# Nanobody design against HisH

Target, the imidazole glycerol phosphate synthase subunit HisH from Candidatus Beckwithbacteria: MKIAVIDYGAGNLFSVRRALEAVGAKFEITESAAKLTQAEKLILPGVGAFADGMRGLKKRRLVKPIRNEVKKGKPILGICLGLQLLMEEGFEFGKHEGLGLIEGKTDKIITSEKLPQIGWNQIKKQHDSLLLKGVADKEFFYFVHSFVIRPKKKPVVAATTNYGGDEFCSVVNFKNIYGTQFHPEKSGTEGLKIYQNFKNIKL

Starting nanobody (VHH): QVQLQESGGGLVQPGGSLRLSCAASGDTSGISMMGWYRQSPGKQRELVATIDLEIGLEHVYSVKGRFTISRENAKNAWYLQMNSLKPEDTGVYYCHALVEYIVDSWGQGTQVTVSS

Structure prediction before any mutation:
Amino acid sequence: MKIAVIDYGAGNLFSVRRALEAVGAKFEITESAAKLTQAEKLILPGVGAFADGMRGLKKRRLVKPIRNEVKKGKPILGICLGLQLLMEEGFEFGKHEGLGLIEGKTDKIITSEKLPQIGWNQIKKQHDSLLLKGVADKEFFYFVHSFVIRPKKKPVVAATTNYGGDEFCSVVNFKNIYGTQFHPEKSGTEGLKIYQNFKNIKL
Amino acid sequence: QVQLQESGGGLVQPGGSLRLSCAASGDTSGISMMGWYRQSPGKQRELVATIDLEIGLEHVYSVKGRFTISRENAKNAWYLQMNSLKPEDTGVYYCHALVEYIVDSWGQGTQVTVSS
């Protein structure tokens, strides 16, 4: 089973590579649409601004291939920026069209606390998810972000996190679409469970 | 492989101070994050403080203003300075490290008891 890790110029692939190696996953880091079609599962990682992420995908002609493969049922895991790009639109440095795989938007955390959120915070499970198998409720994960997703439909939300009074979606699972706002590749053994669970999803 | 050992715990009166030390041995070069957790009887282990070595960030989560985390430059020791101790600070304190952000290492724990 081979996972394509989508390289669209959003950096920080080193930790994702190490996490996938640690769970014994077969994977390839690629900018190629053909490789996404050949792969059995997709990971959309990344850090940085929504607009820059979409620009990176457009420059590499990856928007349509990602949409097509996911609509065919190919599992995708979006991580941090990668989760945010799955939305219909984002509002970092203006309004920008996203991948449109999840109804809703990416917008700023609503809080008087310092942004970005940097550090460990807990998740509160909302419903069962294959991605969260073996992960305890209220478990800590590593967050670094100023923006969050706002899904329109509640069944999309597998877990939430509270920061400064804003209870936002931190884990997505709806059909074949998975995602985390936190960085499981920087969250120790509990973070590796996220990658292990994604690896083990049956096609 | 990183091995961690805590020291400095003990019995202290309310308002007192303690300094916990964590000694790291083995291959410490890959340590990316250092920290302290604590566990009170019947409760989940909770995060107290961390140092993220990539960005140089110290963060105190649950006892802000009374505790301080610090470290040696050589990644072989870090400390939790605990001031103005209260009975609710009683628990087992564990030092913790992440190696390359993905491998947890834990100490055995040291007991802190704040009681008259």

The site on the target comprised strand residues I118, G119, W120, F140, Y142 and V144, a loop from E185 to G188, and helix residues R18, A19, A22, T189 and L192. The starting nanobody met the strands mainly through CDR1, CDR2 and its framework: M33, L47, Y61 and CDR3's L98 surrounded target W120. The rest of the CDR3 contacts lay along the target's loop and helices.

All structures and binding effects described here were computed, and none was measured in the laboratory. Residues are numbered sequentially along each chain, not by an antibody scheme. Mutations were always in the nanobody, and each trial was compared with the parent, the best design up to that point.

## Trial 1: I55L, H59G, V103T

With I55L and H59G in CDR2 and V103T in CDR3, predicted binding was stronger. Leucine at 55 only grazed target I118 and Y142, as isoleucine had. Glycine gave up H59's faint contact with target I118, and position 103 made no lasting contact in either form. Nanobody D52, already hydrogen-bonded to target Y142, now also packed against it, so CDR2 may have settled more snugly. No single mutation could be credited, and all three were carried forward.

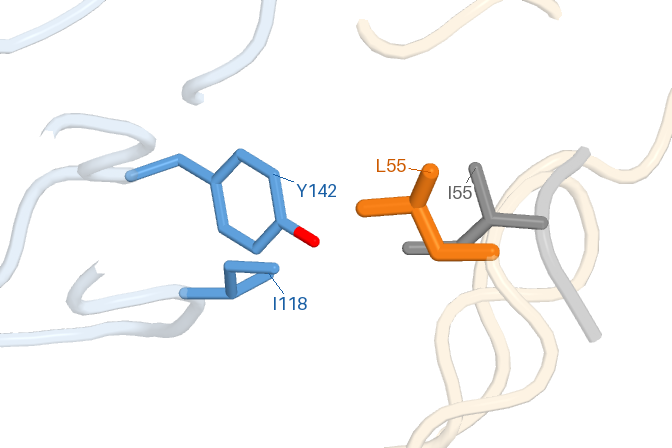
I55L beside target I118 and Y142, with the old side chain in gray, the new one in orange and target residues in blue. Dashes in these pictures mark polar contacts in a single prediction; the text goes by what most predictions agree on, which may be fewer bonds.

## Trial 2: E100K, I102V

The CDR3 pair E100K and I102V reduced predicted binding. K100 still lay against target R18, but a salt bridge had become a meeting of like charges. The shorter V102 kept contact with target R18 and L192 while losing E185. Either change could have been responsible, and the parent was retained.

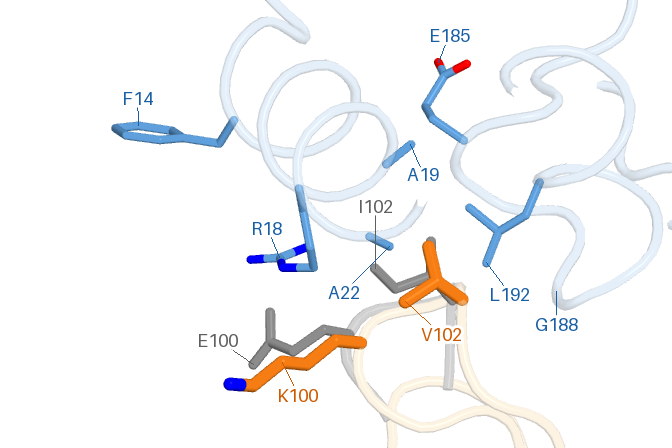
E100K and I102V near target R18, E185 and L192.

## Trial 3: L55H, I102E, D104R

Predicted binding was far weaker with L55H, I102E and D104R, and the variant was dropped. It could not be placed reliably on the target, so only the parent's contacts offered clues. Glutamate at 102 would bring a negative charge beside target E185 and hydrophobic L192. Arginine at 104 would replace the carboxylate that hydrogen-bonded to target T189. Position 55, in CDR2, had little contact to lose.

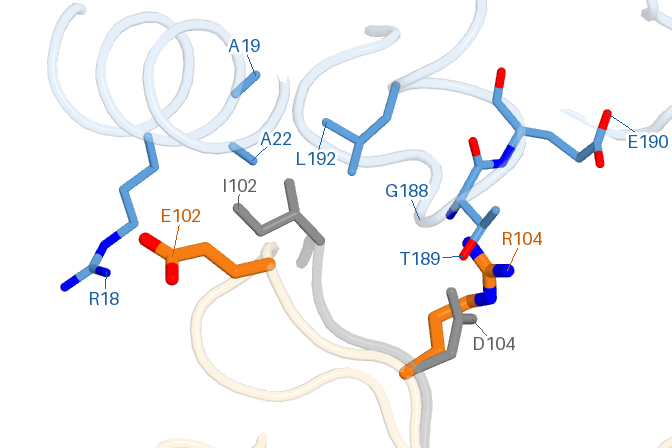
I102E and D104R, laid onto the parent's pose, near target R18, T189 and L192.

## Trial 4: L57I, L98V, I102Y

L57I, L98V and I102Y greatly reduced predicted binding, leaving no dependable model of the complex. In the retained parent, CDR2's L57 rested on target I118 and L98 on target W120 and G188. Beta-branched replacements could have altered that fit, while tyrosine may have been too bulky for the space I102 filled.

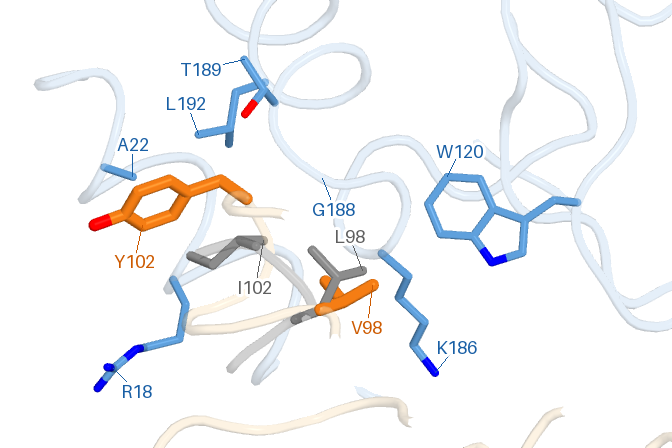
I102Y and L98V with target R18, W120, G188 and L192.

## Trial 5: T50Y, D104H

Combining T50Y with D104H made predicted binding much weaker, and neither was kept. The binding mode became uncertain. CDR2's small T50 had packed against target W120, where a tyrosine ring might have crowded its neighbors. Histidine at 104 probably could not reproduce aspartate's hydrogen bonds to target T189.

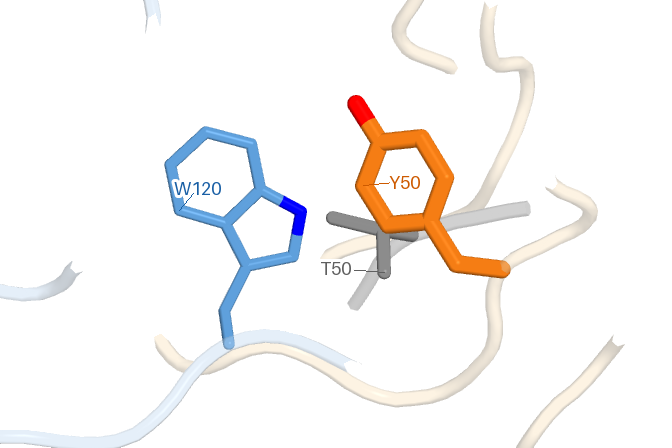
T50Y beside target W120.

## Trial 6: I102F, D104W

For I102F with D104W, predicted binding fell sharply and no convincing complex emerged. These aromatic rings replaced a compact side chain against target L192 and a small polar one at target T189. Crowding and lost hydrogen bonds were both plausible causes. The parent stood.

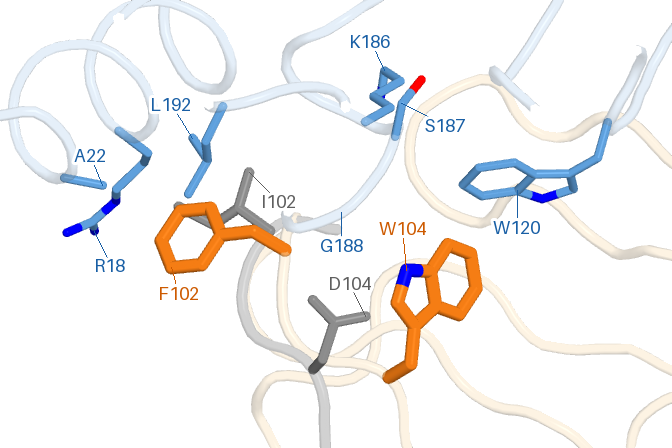
I102F and D104W near target R18, G188 and L192.

## Trial 7: D52I, I102Y

D52I and I102Y gave far weaker predicted binding and were discarded. The orientation was unresolved, but an isoleucine side chain could not have kept D52's hydrogen bond to target Y142. I102Y had also appeared in trial 4, which cast suspicion on it without isolating its effect.

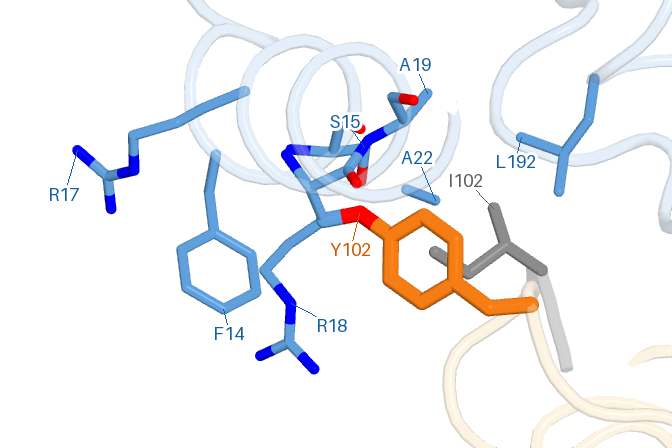
I102Y among target R18, A19, A22 and L192.

## Trial 8: L98D, Y101Q, D104N

Predicted binding was greatly reduced by L98D, Y101Q and D104N, all in CDR3, and the parent remained. No reliable complex was obtained. Aspartate at 98 would put a charge where leucine had covered target W120, which seemed costly. Glutamine removed the ring that lay on target K186, and asparagine preserved D104's size but not its charge.

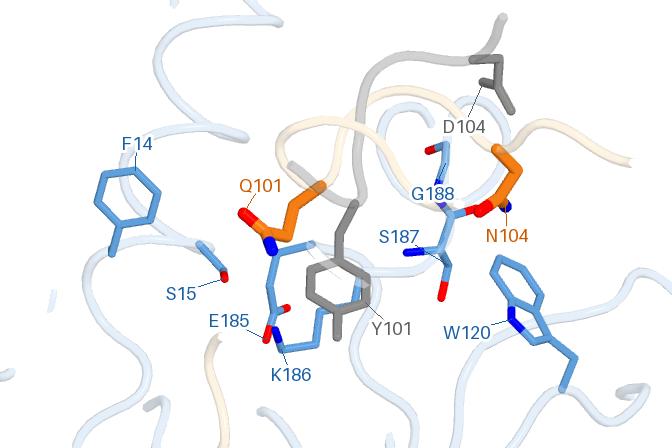
Y101Q and D104N near target E185, K186 and G188.

## Trial 9: D52P, Y101R, I102N

With D52P, Y101R and I102N, predicted binding was much weaker, with no trustworthy placement on the target. Proline removed the group that hydrogen-bonded to target Y142 and may have distorted CDR2. Arginine brought a like charge toward target K186, and asparagine offered target L192 little hydrophobic surface. None was carried forward.

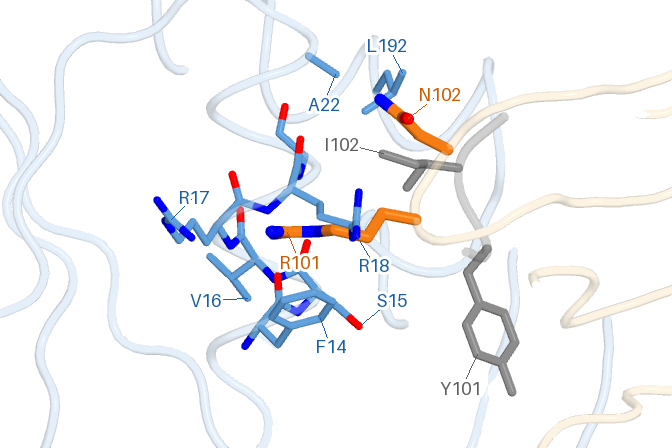
Y101R and I102N, laid onto the parent's pose, near target S15, R18 and L192.

## Trial 10: L55Y, Y101N, D104T

L55Y, Y101N and D104T weakened predicted binding. The nanobody shifted on the target and formed several new contacts. Y55 packed against target V144 and K186, and K186 also gained packing from nanobody M33 and salt bridges from D52 and E54. N101 added a hydrogen bond to target S15, while keeping the K186 contact and the backbone hydrogen bond to target G188.

However, T104 no longer held target T189, nanobody Y61 stopped packing on target W120, and L98 left target G188. These losses apparently outweighed the gains, and the parent was kept.

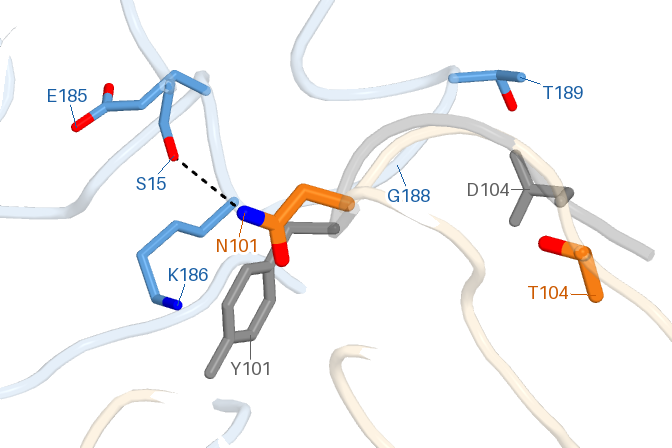
Y101N and D104T with target S15, K186, G188 and T189.

## Trial 11: L98N, E100R, D104L

The CDR3 set L98N, E100R and D104L left predicted binding far weaker and was rejected. With the complex poorly defined, the likely causes were a polar residue against target W120, a positive charge facing target R18, and a side chain unable to hydrogen-bond to target T189.

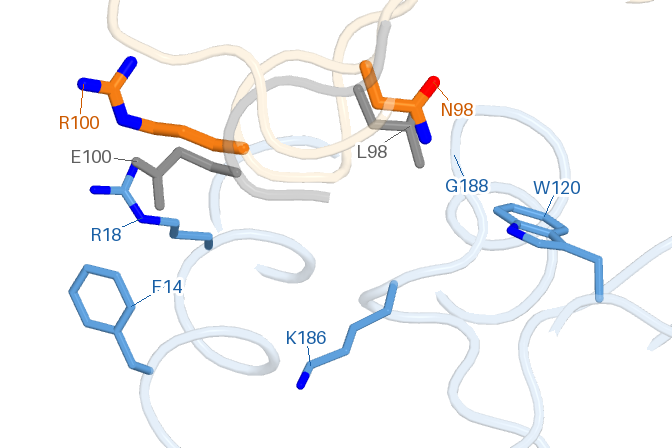
L98N and E100R near target R18, W120 and G188.

## Trial 12: D52K, D104S

Predicted binding dropped steeply with D52K and D104S, so the parent stayed. No binding mode could be assigned with confidence. Lysine could not accept a hydrogen bond from target Y142 and might have been repelled by nearby target K186. Serine was perhaps too short to stand in for D104 at target T189.

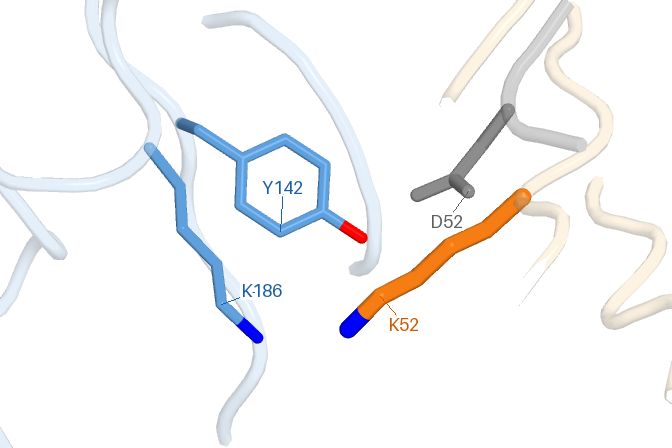
D52K near target Y142 and K186.

## Trial 13: M34A, E100N

M34A in CDR1 and E100N in CDR3 improved predicted binding, and the variant became the parent. Position 34 had no persistent target contact before or after. N100 still packed against target R18 but lost the salt bridge, which was therefore not essential in this setting. The contacts did not explain the gain, although M34A might have acted indirectly through the nanobody's fold.

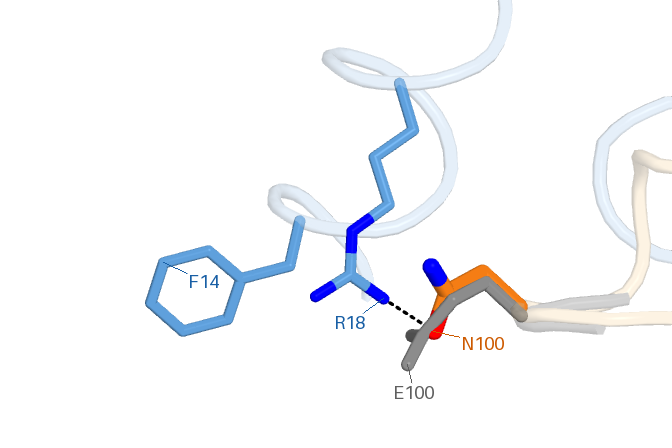
E100N beside target F14 and R18.

## Trial 14: L57F, L98R, D104Y

L57F, L98R and D104Y produced much weaker predicted binding and no credible complex. All three enlarged side chains that touched the target, at I118, W120 and T189 respectively. Crowding may have compounded the loss of D104's hydrogen bonds. The parent was unchanged.

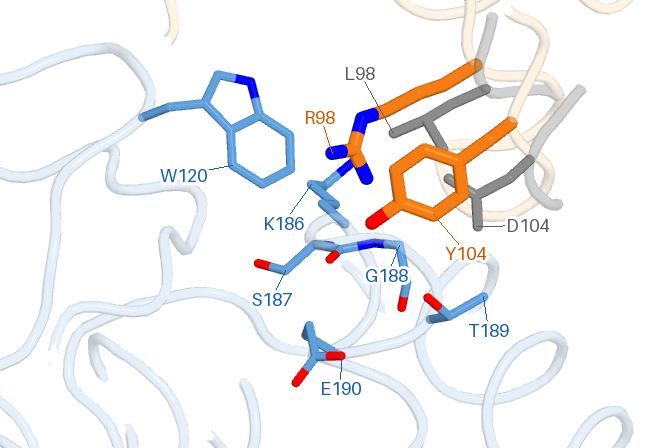
L98R and D104Y near target W120, G188 and T189.

## Trial 15: N100Q, I102L, D104F

With N100Q, I102L and D104F, predicted binding was greatly reduced, and the set was dropped. The nanobody's position became uncertain. The changes at 100 and 102, both facing target R18, were chemically mild. Phenylalanine at 104, whose ring could not replace the hydrogen bonds to target T189, was the likeliest cause, though it was not tested alone.

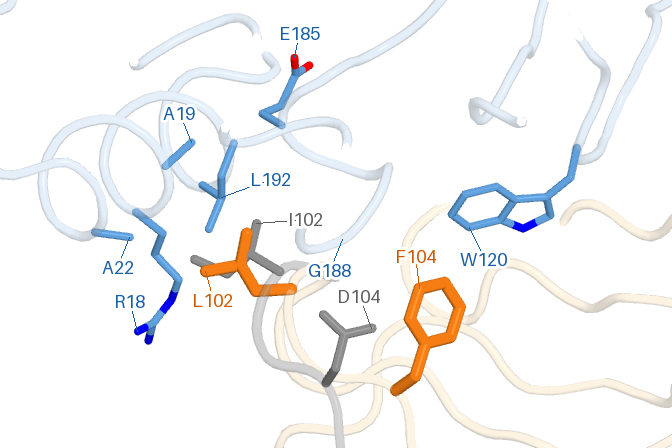
I102L and D104F near target R18, E185 and L192.

## Trial 16: L57S, E58K, N100E

Predicted binding was stronger with L57S, E58K and N100E, and all three were kept. Glutamate at 100 restored the salt bridge to target R18, a plausible source of the gain. In CDR2, serine at 57 still touched target I118, so that contact did not require a large hydrophobic residue. Position 58 had no stable target contact with either charge. The individual contributions were not separated.

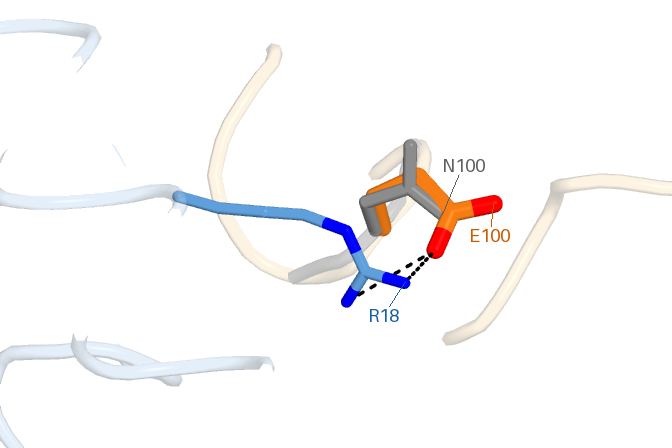
N100E beside target R18.

## The best design

The trial 16 variant was the best overall: QVQLQESGGGLVQPGGSLRLSCAASGDTSGISMAGWYRQSPGKQRELVATIDLELGSKGVYSVKGRFTISRENAKNAWYLQMNSLKPEDTGVYYCHALVEYITDSWGQGTQVTVSS

It differed from the start by M34A, I55L, L57S, E58K, H59G and V103T. Its modelled interface was well defined and its predicted binding far stronger than the start's, although the main contacts were largely the original ones.

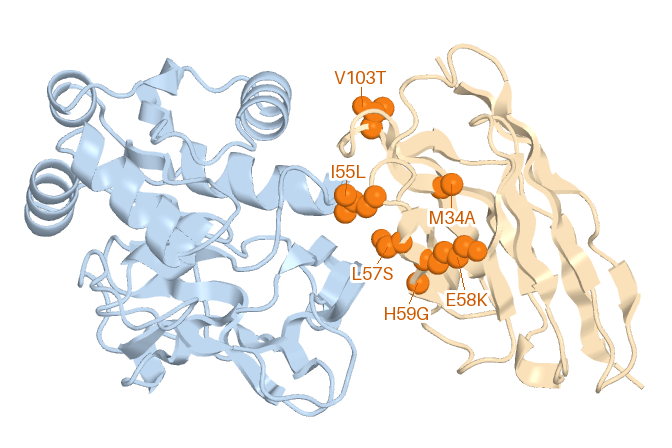
The final complex, with the target in pale blue, the nanobody in pale orange and side chains that differ from the start as orange spheres.

## What the target wants

The predictions favored close, largely hydrophobic packing around target W120, supplied by nanobody M33, L47, T50, Y61 and L98, with Y61 also hydrogen-bonding to its backbone. They favored aspartate at 52 for target Y142, and at 104 for the hydrogen bonds to target T189. Along CDR3, the preferred residues were tyrosine at 101, lying on target K186 with its backbone paired to G188, and isoleucine at 102, against target R18, E185 and L192. Glutamate at 100 suited target R18, though neutral asparagine was tolerated.

Every variant that replaced nanobody T50, D52, L98, Y101, I102 or D104 had reduced predicted binding, although none of these mutations was tested alone. The predictions argued against positive charge facing target R18, aromatic bulk at 102 or 104, and polar or charged residues at 98. The room for change lay mostly at the margins, in nanobody positions 34, 55, 57, 58, 59 and 103.